User: I'm looking at a 64-residue minibinder against a DinB-like domain-containing protein from Bacteroidota. The sequence I have may be only one domain of it.
Target sequence: MNKTSRLKERFDEARSYSENICEPLEIEDYVPQPMVDVSPPKWHLGHTTWFFEAFVLEPYSKGYRLYHDDFAYLFNSYYNNAGERVLRPNRGLMSRPPVREVMAYRAYVTEQMLDFLDKNPDQEVWDVIEIGINHEQQHQELLVYDIKYILGN
Starting binder: MIDELRRMHEETVRKLDRFLREMNKDGSDRRGSRKARIFRRLKAILREEWERFLERFERFEERQ

Folding the sequences together gives this model.
């Protein structure tokens, strides 16, 4: 298995595992934010998707079209000088998008990433993708932690 | 575990610092440079998330 095929496999595995962590949840469990330090599972799932869109696909994939113009506001974790974001304490107040739309967002970006990886990105982009995989794995730890808190309430 | 996540975070920061340093040597690391802005933003996001993660972990230990 070549280096790019192994990265593609690791990427797909990370995307799948995030969703598997959430599989036992009822839809209502994706939404709560019982305290400011806990983020809704819906937010984590959208946020890791936004990361790949913002840092890989938008900058490096020719002709890439954003899934939805407003998702950078909803799911980013950093206020840049040019934009706003949903503040961490208010992530549980988001009534939109519904969970099914977040899952569609994940599917869109995951498919676009797999297609992009088939084009053998150069080392710099390869490294950004690996950073994104590690970032999602960090959020998998946070997901488990936040779910325990949500279900324990 | 927190030690493994710390090691991954530190490695990622070193990798991003290397990218920014190499852009400086090429003269491509200017504030207006699209590539440099992307990597600076990426570094800032990862650092902010790491700081928030540590705050969360500290509060969890206080409850134990």
């Amino acid at each position: 298995m070549n280096k790019t095929s192994r990265l593609k496999e690791r990427f797909d595995e990370a995307r799948s595992y995030s969703e598997n962590i959430c599989e036992p949840l009822e839809i209502e469990d994706y939404v709560p934010q019982p305290m400011v330090d806990v983020s809704p599972p819906k937010w984590h799932l959208g946020h890791t998707t936004w990361f790949f869109e913002a840092f890989v696909l938008e900058p490096y994939s020719k002709g890439y079209r954003l899934y939805h113009d407003d998702f950078a506001y909803l799911f980013n974790s950093y206020y840049n000088n040019a934009g706003e974001r949903v503040l961490r304490p208010n992530r549980g107040l988001m009534s939109r998008p519904p969970v099914r739309e977040v899952m569609a967002y994940r599917a869109y970006v995951t498919e676009q990433m797999l297609d992009f990886l088939d084009k053998n990105p150069d080392q710099e982009v390869w490294d950004v993708i690996e950073i994104g995989i590690n970032h999602e794995q960090q959020h998998q730890e946070l997901l488990v932690y936040d779910i325990k808190y949500i279900l324990g309430n | 575990m927190i030690d493994e996540l710390r090691r991954m975070h530190e490695e990622t920061v070193r990798k991003l610092d290397r990218f920014l340093r190499e852009m400086n040597k090429d003269g491509s690391d200017r504030r207006g440079s699209r590539k440099a802005r992307i990597f600076r933003r990426l570094k800032a996001i990862l650092r902010e998330e790491w700081e928030r993660f540590l705050e969360r972990f500290e509060r969890f230990e206080e409850r134990q």
How does this starting design sit on the target?

Reply: It is two helices joined by a short loop, and both helices lie against the target. In helix 1, M8, T12, L16 and F19 face target residues N134, I131 and D127, while K15 pairs its positive charge with target E130. Helix 2 carries more of the contact. Its L42 and I45 sit among target aromatics F51, F55, W50 and Y78. E49 hydrogen-bonds to target H47, S77, H135 and H139, and F53 and F60 reach target L142 and Y145. R56 and R59 meet the acidic target residues D37 and D146. Structures and binding outcomes here are all a prediction model's reasonable guesses, and nothing has been measured.

User: Start with helix 1. How would T12S change the binder's engagement with the target?

Reply: T12 rests against target I131, near the middle of the helix. The substitution is predicted to strengthen engagement by a large margin, so S12 joins the parent sequence. S12 keeps the I131 contact and adds a hydrogen bond to target N134. Serine is the smaller residue, which may suit a close-fitting spot, but contact changes this modest don't fully explain so large a gain.

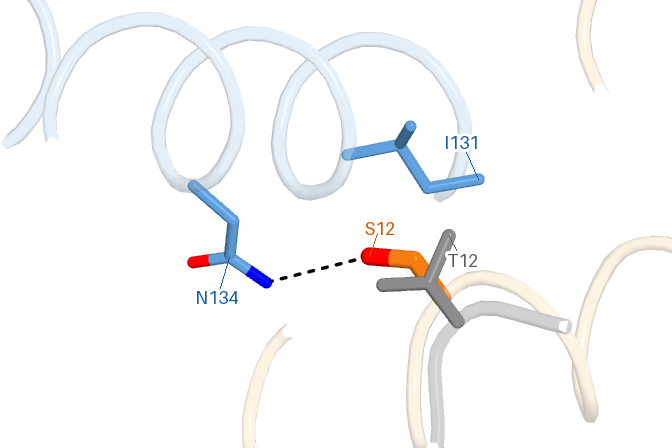
T12S on the binder, with the old side chain in gray, the new one in orange and target residues I131 and N134 in blue. Only one of the repeated predictions is pictured each time, with dashes for its possible hydrogen bonds; some don't hold up in repeat predictions, and the text doesn't count them.

User: Now two changes in helix 2. How does the I38Y and E49T pair alter the interaction between binder and target?

Reply: I38 packs against target F55 and P59. E49 holds its hydrogen bonds to target H47, S77, H135 and H139. With both replaced, the interaction is predicted to be greatly diminished, and the parent sequence stays as it was. Y38 still touches F55 and hydrogen-bonds to its backbone, but T49 keeps only the hydrogen bond to H135. Threonine is shorter and uncharged, so losing the other partners probably hurts, though the pair doesn't show how much I38Y contributes.

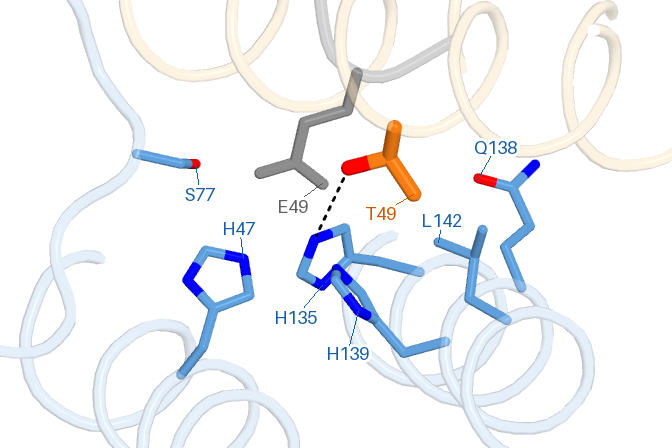
E49T on the binder, with target residues H47, S77, H135, Q138, H139 and L142.

User: Is M23Y together with E48L harmful or helpful?

Reply: M23, near the end of helix 1, has no steady target contact. E48, in helix 2, lies against target Y79. The pair is helpful, apparently: the model predicts plainly better binding, and both substitutions are carried forward. Y23 now packs on target E124 and hydrogen-bonds to it, whereas L48 does little more than graze S77. The new polar contact from tyrosine is the likelier source of the gain, but the two changes were never separated.

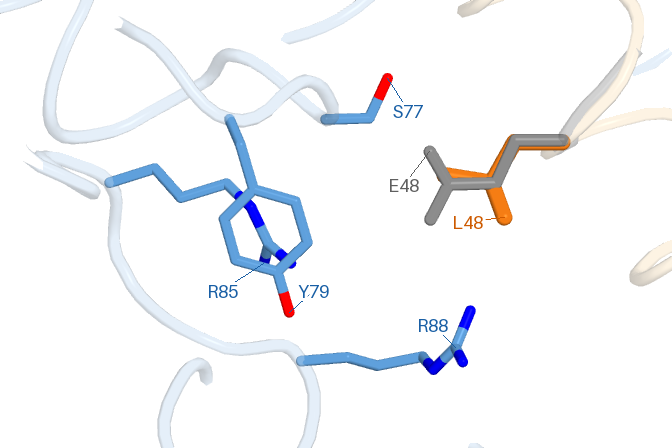
E48L on the binder, with target residues S77, Y79, R85 and R88.

User: I need to check this one: is the L42Y and E49Q version predicted to be a better binder than the parent sequence?

Reply: L42 packs between target F51 and F55. E49 makes its four side-chain hydrogen bonds, and its backbone makes one more to Q138. No, this version is predicted to be a much poorer binder, and neither change is kept. The model can't settle on a reliable placement for it, so there are no new contacts to read. Glutamine lacks glutamate's negative charge, and tyrosine brings a bulkier, more polar side chain to a greasy spot. Either could be at fault.

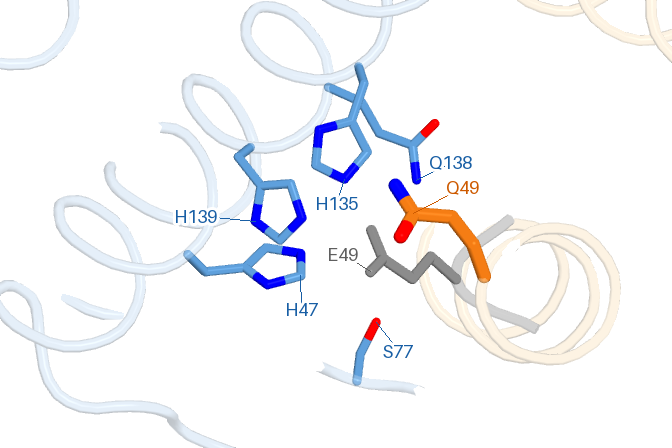
E49Q on the binder, laid onto the earlier design's pose, with target residues H47, S77, H135, Q138 and H139.

User: Up, down or flat: predicted binding after L42Q alone?

Reply: The residue being replaced is the same leucine, packed on target F51 and F55. Down, and by a lot, according to the model, so L42 stays. Once more the binder has no dependable modelled position on the target. With only one residue changed, the fall belongs to this substitution. The likely reason is polarity: glutamine brings an amide to a place lined by phenylalanines, which offer it little in return.

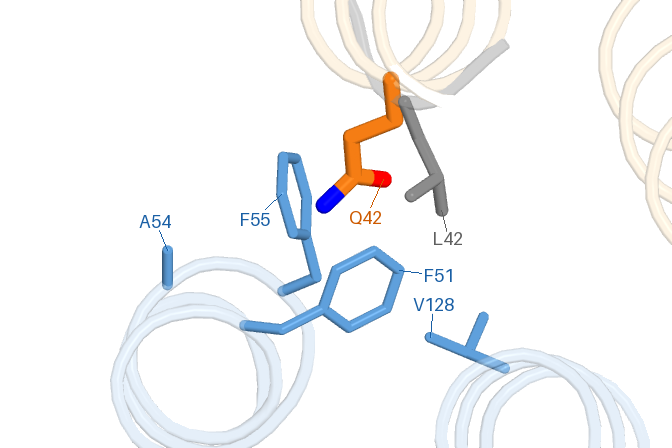
L42Q on the binder, laid onto the earlier design's pose, with target residues F51, A54, F55 and V128.

User: Is the variant with M1G and R52V predicted to bind the target more tightly or more loosely than the parent sequence?

Reply: M1, at the loose start of the chain, only grazes target E141. R52, in helix 2, forms a salt bridge with target D37 but also sits close to R88, which carries the same positive charge. More tightly, by a plain margin, the model predicts, and both substitutions enter the parent sequence. G1 has no steady contact. V52 still packs on R88, and nearby F53 now reaches Y145. Relief from the clash of like charges may outweigh the lost salt bridge, although M1G came along too.

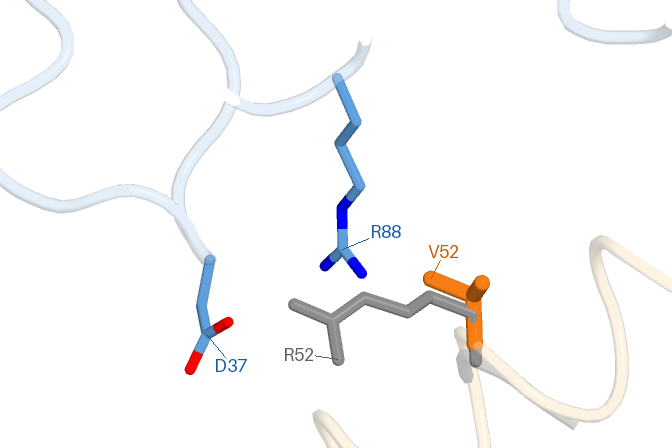
R52V on the binder, with target residues D37 and R88.

User: How would F53Y change the binder's engagement with the target?

Reply: F53 packs on target E141, L142 and Y145. The substitution is predicted to leave engagement about unchanged, so phenylalanine stays. Y53 keeps all three contacts and also touches Q138. Tyrosine has the same aromatic ring plus a hydroxyl, so the site seems able to take that extra polar group without gaining from it.

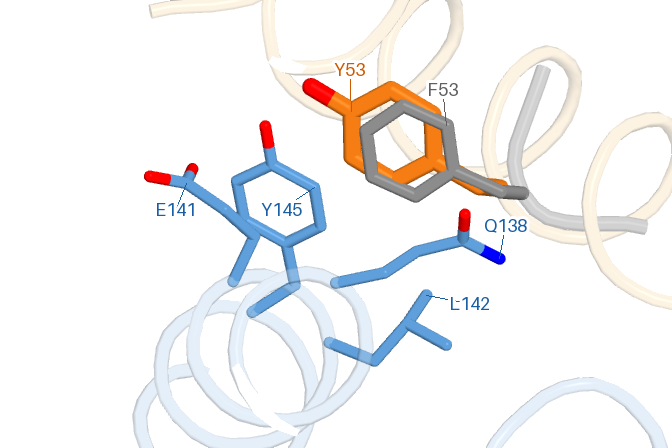
F53Y on the binder, with target residues Q138, E141, L142 and Y145.

User: How does pairing E22K with L42A alter the interaction?

Reply: E22, in helix 1, has no steady contact with the target, and L42 is the leucine on F51 and F55. The interaction is predicted to be essentially unaltered, and the parent sequence is kept. K22 gains a salt bridge with target E124, while A42 touches only F55. Alanine is small but still nonpolar, which may be why this position accepts it. The new salt bridge could also be covering a small loss.

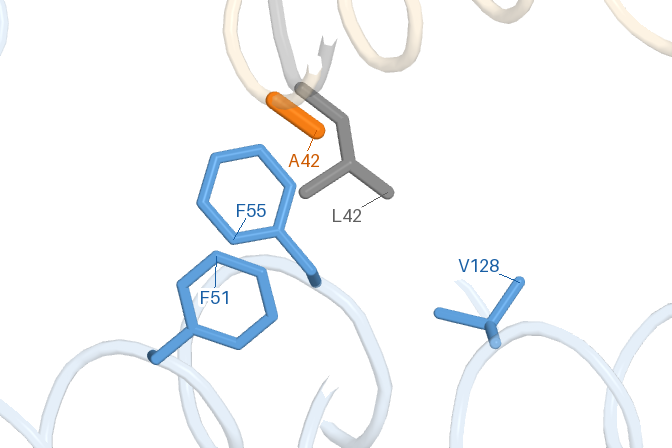
L42A on the binder, made alongside E22K, with target residues F51, F55 and V128.

User: Is I45V with F60H harmful or helpful?

Reply: I45 packs on target W50, F55 and Y78, and F60, near the end of helix 2, packs on Y145 and K148. Neither, apparently: predicted binding is about the same, and both original residues remain. V45 gives up W50 but touches F51, and H60 keeps only Y145. Valine is a slightly smaller nonpolar residue and histidine still has an aromatic ring, so each preserves much of the original character.

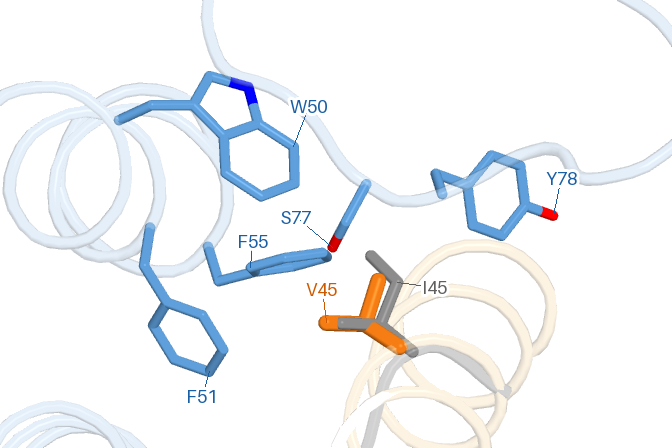
I45V on the binder, with target residues W50, F51, F55, S77 and Y78.

User: Someone has asked me whether the Y23F and F53L version is predicted to be a better binder than the parent sequence. Is it?

Reply: Y23 packs on target E124 and hydrogen-bonds to it. F53 packs on E141, L142 and Y145. No, it is predicted to be a poorer binder, so both residues stay. F23 scarcely meets E124 and, without a hydroxyl, can't make that hydrogen bond. L53 reaches Q138 but loses Y145, perhaps because it has no aromatic ring to offer. The loss can't be divided between the two.

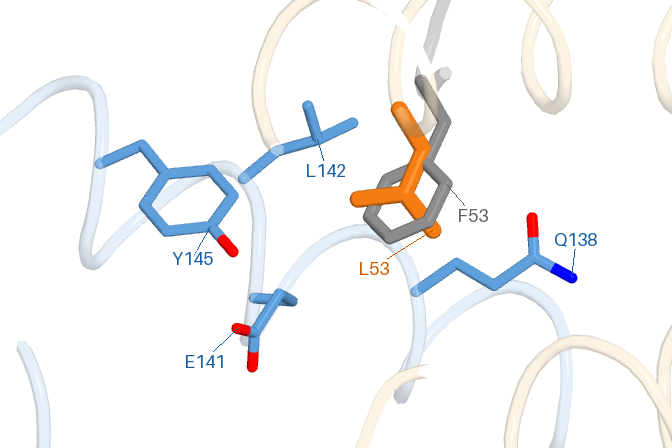
F53L on the binder, with target residues Q138, E141, L142 and Y145.

User: Up, down or flat: predicted binding after L42A by itself?

Reply: L42 is still the leucine against target F51 and F55. Flat, in the model's estimate, and the leucine is retained. A42 keeps F55 and drops F51, while K15 in helix 1 picks up a contact with I131. So a smaller nonpolar side chain is tolerated here without help from any other substitution, which suggests that staying nonpolar matters more at this position than filling all the space.

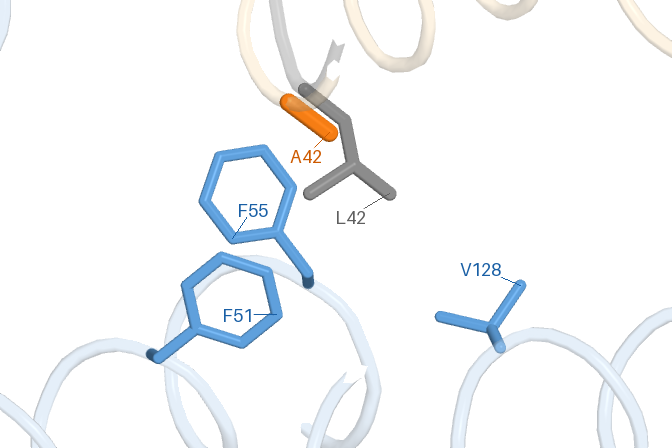
L42A on the binder as a single change, with target residues F51, F55 and V128.

User: Is the K35Q variant predicted to bind more tightly or more loosely than the parent sequence?

Reply: K35, at the start of helix 2, packs on target Y60 and forms a salt bridge with E124. Neither; it is predicted to bind about as well, and K35 stays. Q35 hydrogen-bonds to both Y60 and E124. Glutamine has no charge but is still polar, so hydrogen bonds probably make up for the missing salt bridge.

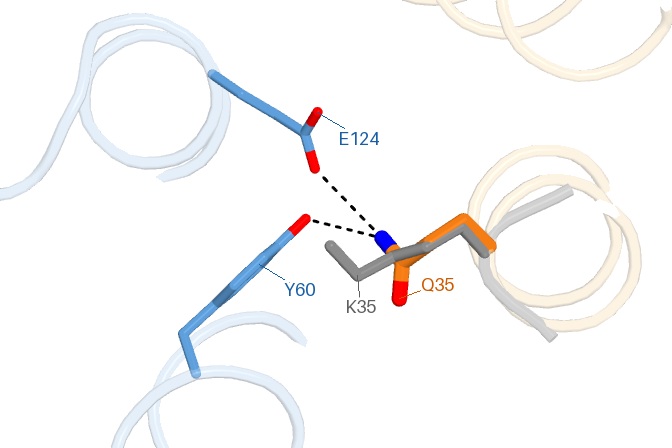
K35Q on the binder, with target residues Y60 and E124.

User: How would K15L and E22K together change the binder's engagement with the target?

Reply: K15 packs on target D127 and forms salt bridges with D127 and E130. E22 has no steady contact. Engagement is predicted to stay about the same, so neither change is adopted. L15 still packs on D127 and adds I131, a nonpolar partner, while K22 forms a salt bridge with E124. The charge lost at one position and gained at the other may roughly cancel, but the pair can't prove it.

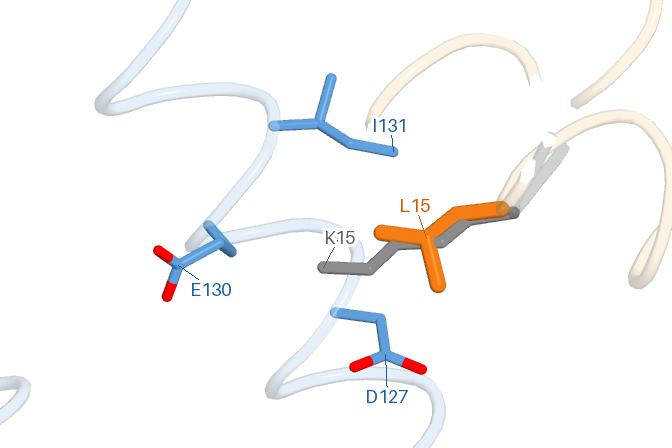
K15L on the binder, with target residues D127, E130 and I131.

User: And how does M8A with F53Y alter the interaction?

Reply: M8, early in helix 1, packs on target N134, and F53 packs on E141, L142 and Y145. The model predicts no real alteration, and the parent sequence stands. A8 still touches N134 despite its smaller size. Y53 keeps its three contacts and adds Q138, as it does when changed alone. Methionine's extra length doesn't seem essential at position 8.

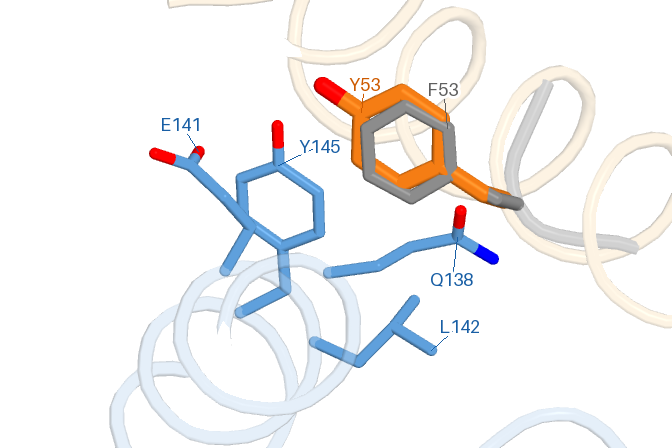
F53Y on the binder, made alongside M8A, with target residues Q138, E141, L142 and Y145.

User: Is S12N with F60L harmful or helpful?

Reply: S12 packs on target I131, and F60 packs on Y145 and K148. Harmful, apparently: binding is predicted to be plainly worse, and both residues are kept. N12 holds I131 and hydrogen-bonds to N134, so that hydrogen bond is not enough to secure a good result. L60 keeps Y145 but loses K148, and F53 loses Y145 as well. The larger asparagine and the missing aromatic ring are both plausible causes.

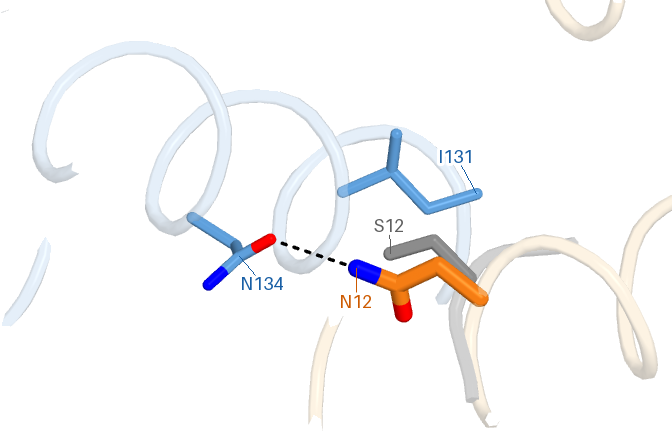
S12N on the binder, with target residues I131 and N134.

User: Is the version with F57Y and R63K predicted to be a better binder than the parent sequence?

Reply: Both sit toward the end of helix 2, where F57 packs on target Y145 and R63 on Y149. No, the two are predicted to be on par, and nothing is carried forward. Y57 keeps its contact with Y145, while K63 only skims Y149. Tyrosine preserves the aromatic ring and lysine the positive charge, so the chemistry hardly changes.

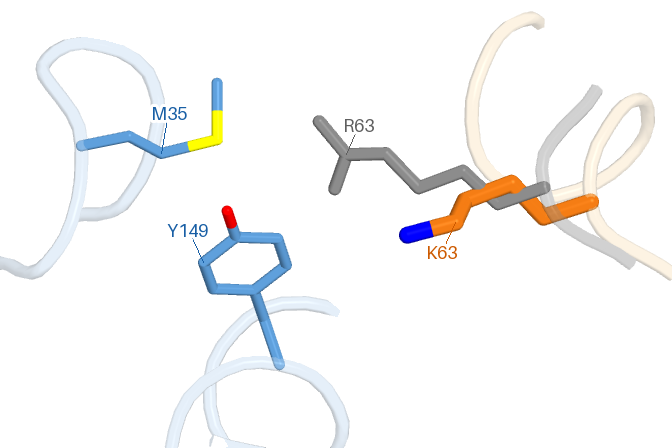
R63K on the binder, with target residues M35 and Y149.

User: Up, down or flat: predicted binding after K15H and E55Y?

Reply: K15 has its salt bridges to target D127 and E130. E55, in helix 2, has one to R88 but lies near D37, which is also negative. Flat, the model suggests, so both stay. H15 packs on D127 without a salt bridge. Y55 packs on D37 and hydrogen-bonds to it, though binder R59 loses its own salt bridge there. Gains and losses of polar contacts may balance.

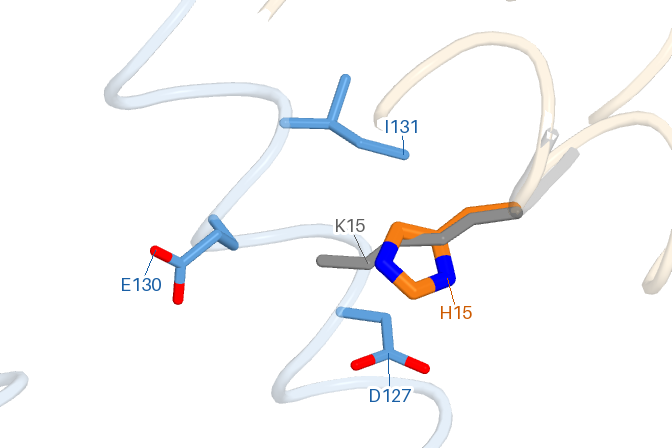
K15H on the binder, with target residues D127, E130 and I131.

User: Is the variant with R18K and L46M predicted to bind more tightly or more loosely than the parent sequence?

Reply: R18, in helix 1, forms a salt bridge with target D127. L46, in helix 2, packs on F51, I131 and H135. Neither; predicted binding is about equal, and the parent sequence is unchanged. K18 has no steady contact, while M46 touches the same three residues as before. Methionine is also nonpolar and similar in size, which probably explains why it fits, and the R18 salt bridge looks dispensable.

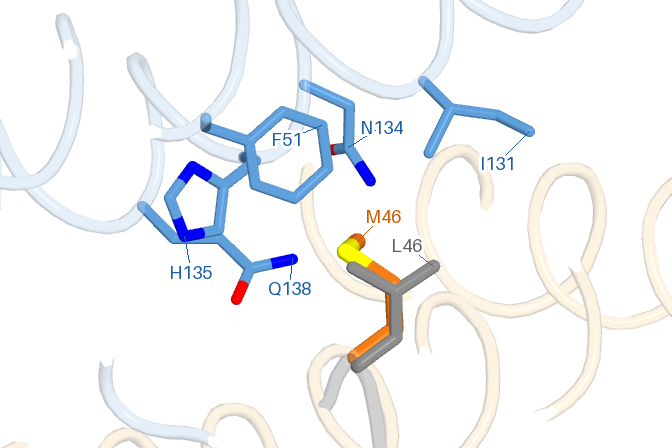
L46M on the binder, with target residues F51, I131, N134, H135 and Q138.

User: Which sequence is the overall best, then?

Reply: It is the parent sequence as it now stands: the starting design with T12S, M23Y, E48L, M1G and R52V. It is predicted to bind far better than the start, with a confidently modelled interface.
Best design: GIDELRRMHEESVRKLDRFLREYNKDGSDRRGSRKARIFRRLKAILRLEWEVFLERFERFEERQ

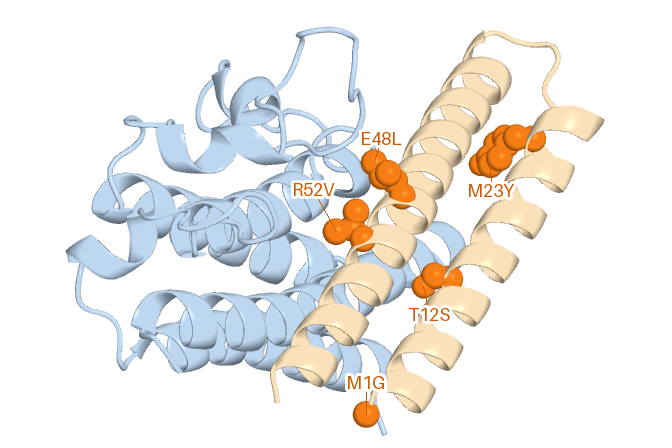
The whole final complex, with the target in pale blue, the binder in pale orange and the side chains that differ from the start as orange spheres.

User: What does this target want from a binder?

Reply: The predictions favor a nonpolar core on helix 2. Position 42, facing target F51 and F55, needs a nonpolar side chain: leucine and alanine both serve, glutamine alone is ruinous, and tyrosine appears only in a failed pair. Positions 45 and 46 seem to accept similar nonpolar residues, with valine and methionine tolerated in pairs.

Keep glutamate at 49, where it meets target H47, S77, H135 and H139. Threonine and glutamine there both belong to sharply worse pairs, so the warning is strong but not isolated.

Toward target Y145, aromatic residues look safest. At 53, phenylalanine and tyrosine are equivalent, while leucine appears in a losing pair. At 60, histidine is tolerated in a pair, and leucine again falls in a losing one.

On helix 1, a small serine at 12 is favored over threonine, and asparagine is doubtful. Tyrosine at 23 probably helps through target E124. Positions 15 and 35 face acidic residues, yet they are forgiving: glutamine works at 35, and leucine or histidine at 15 was tolerated alongside other changes.

At 52, near target R88, valine looks better than a positive charge, though it arrived with M1G. Above all, avoid putting polar groups against the phenylalanines, and be wary of giving up the glutamate that faces the histidines.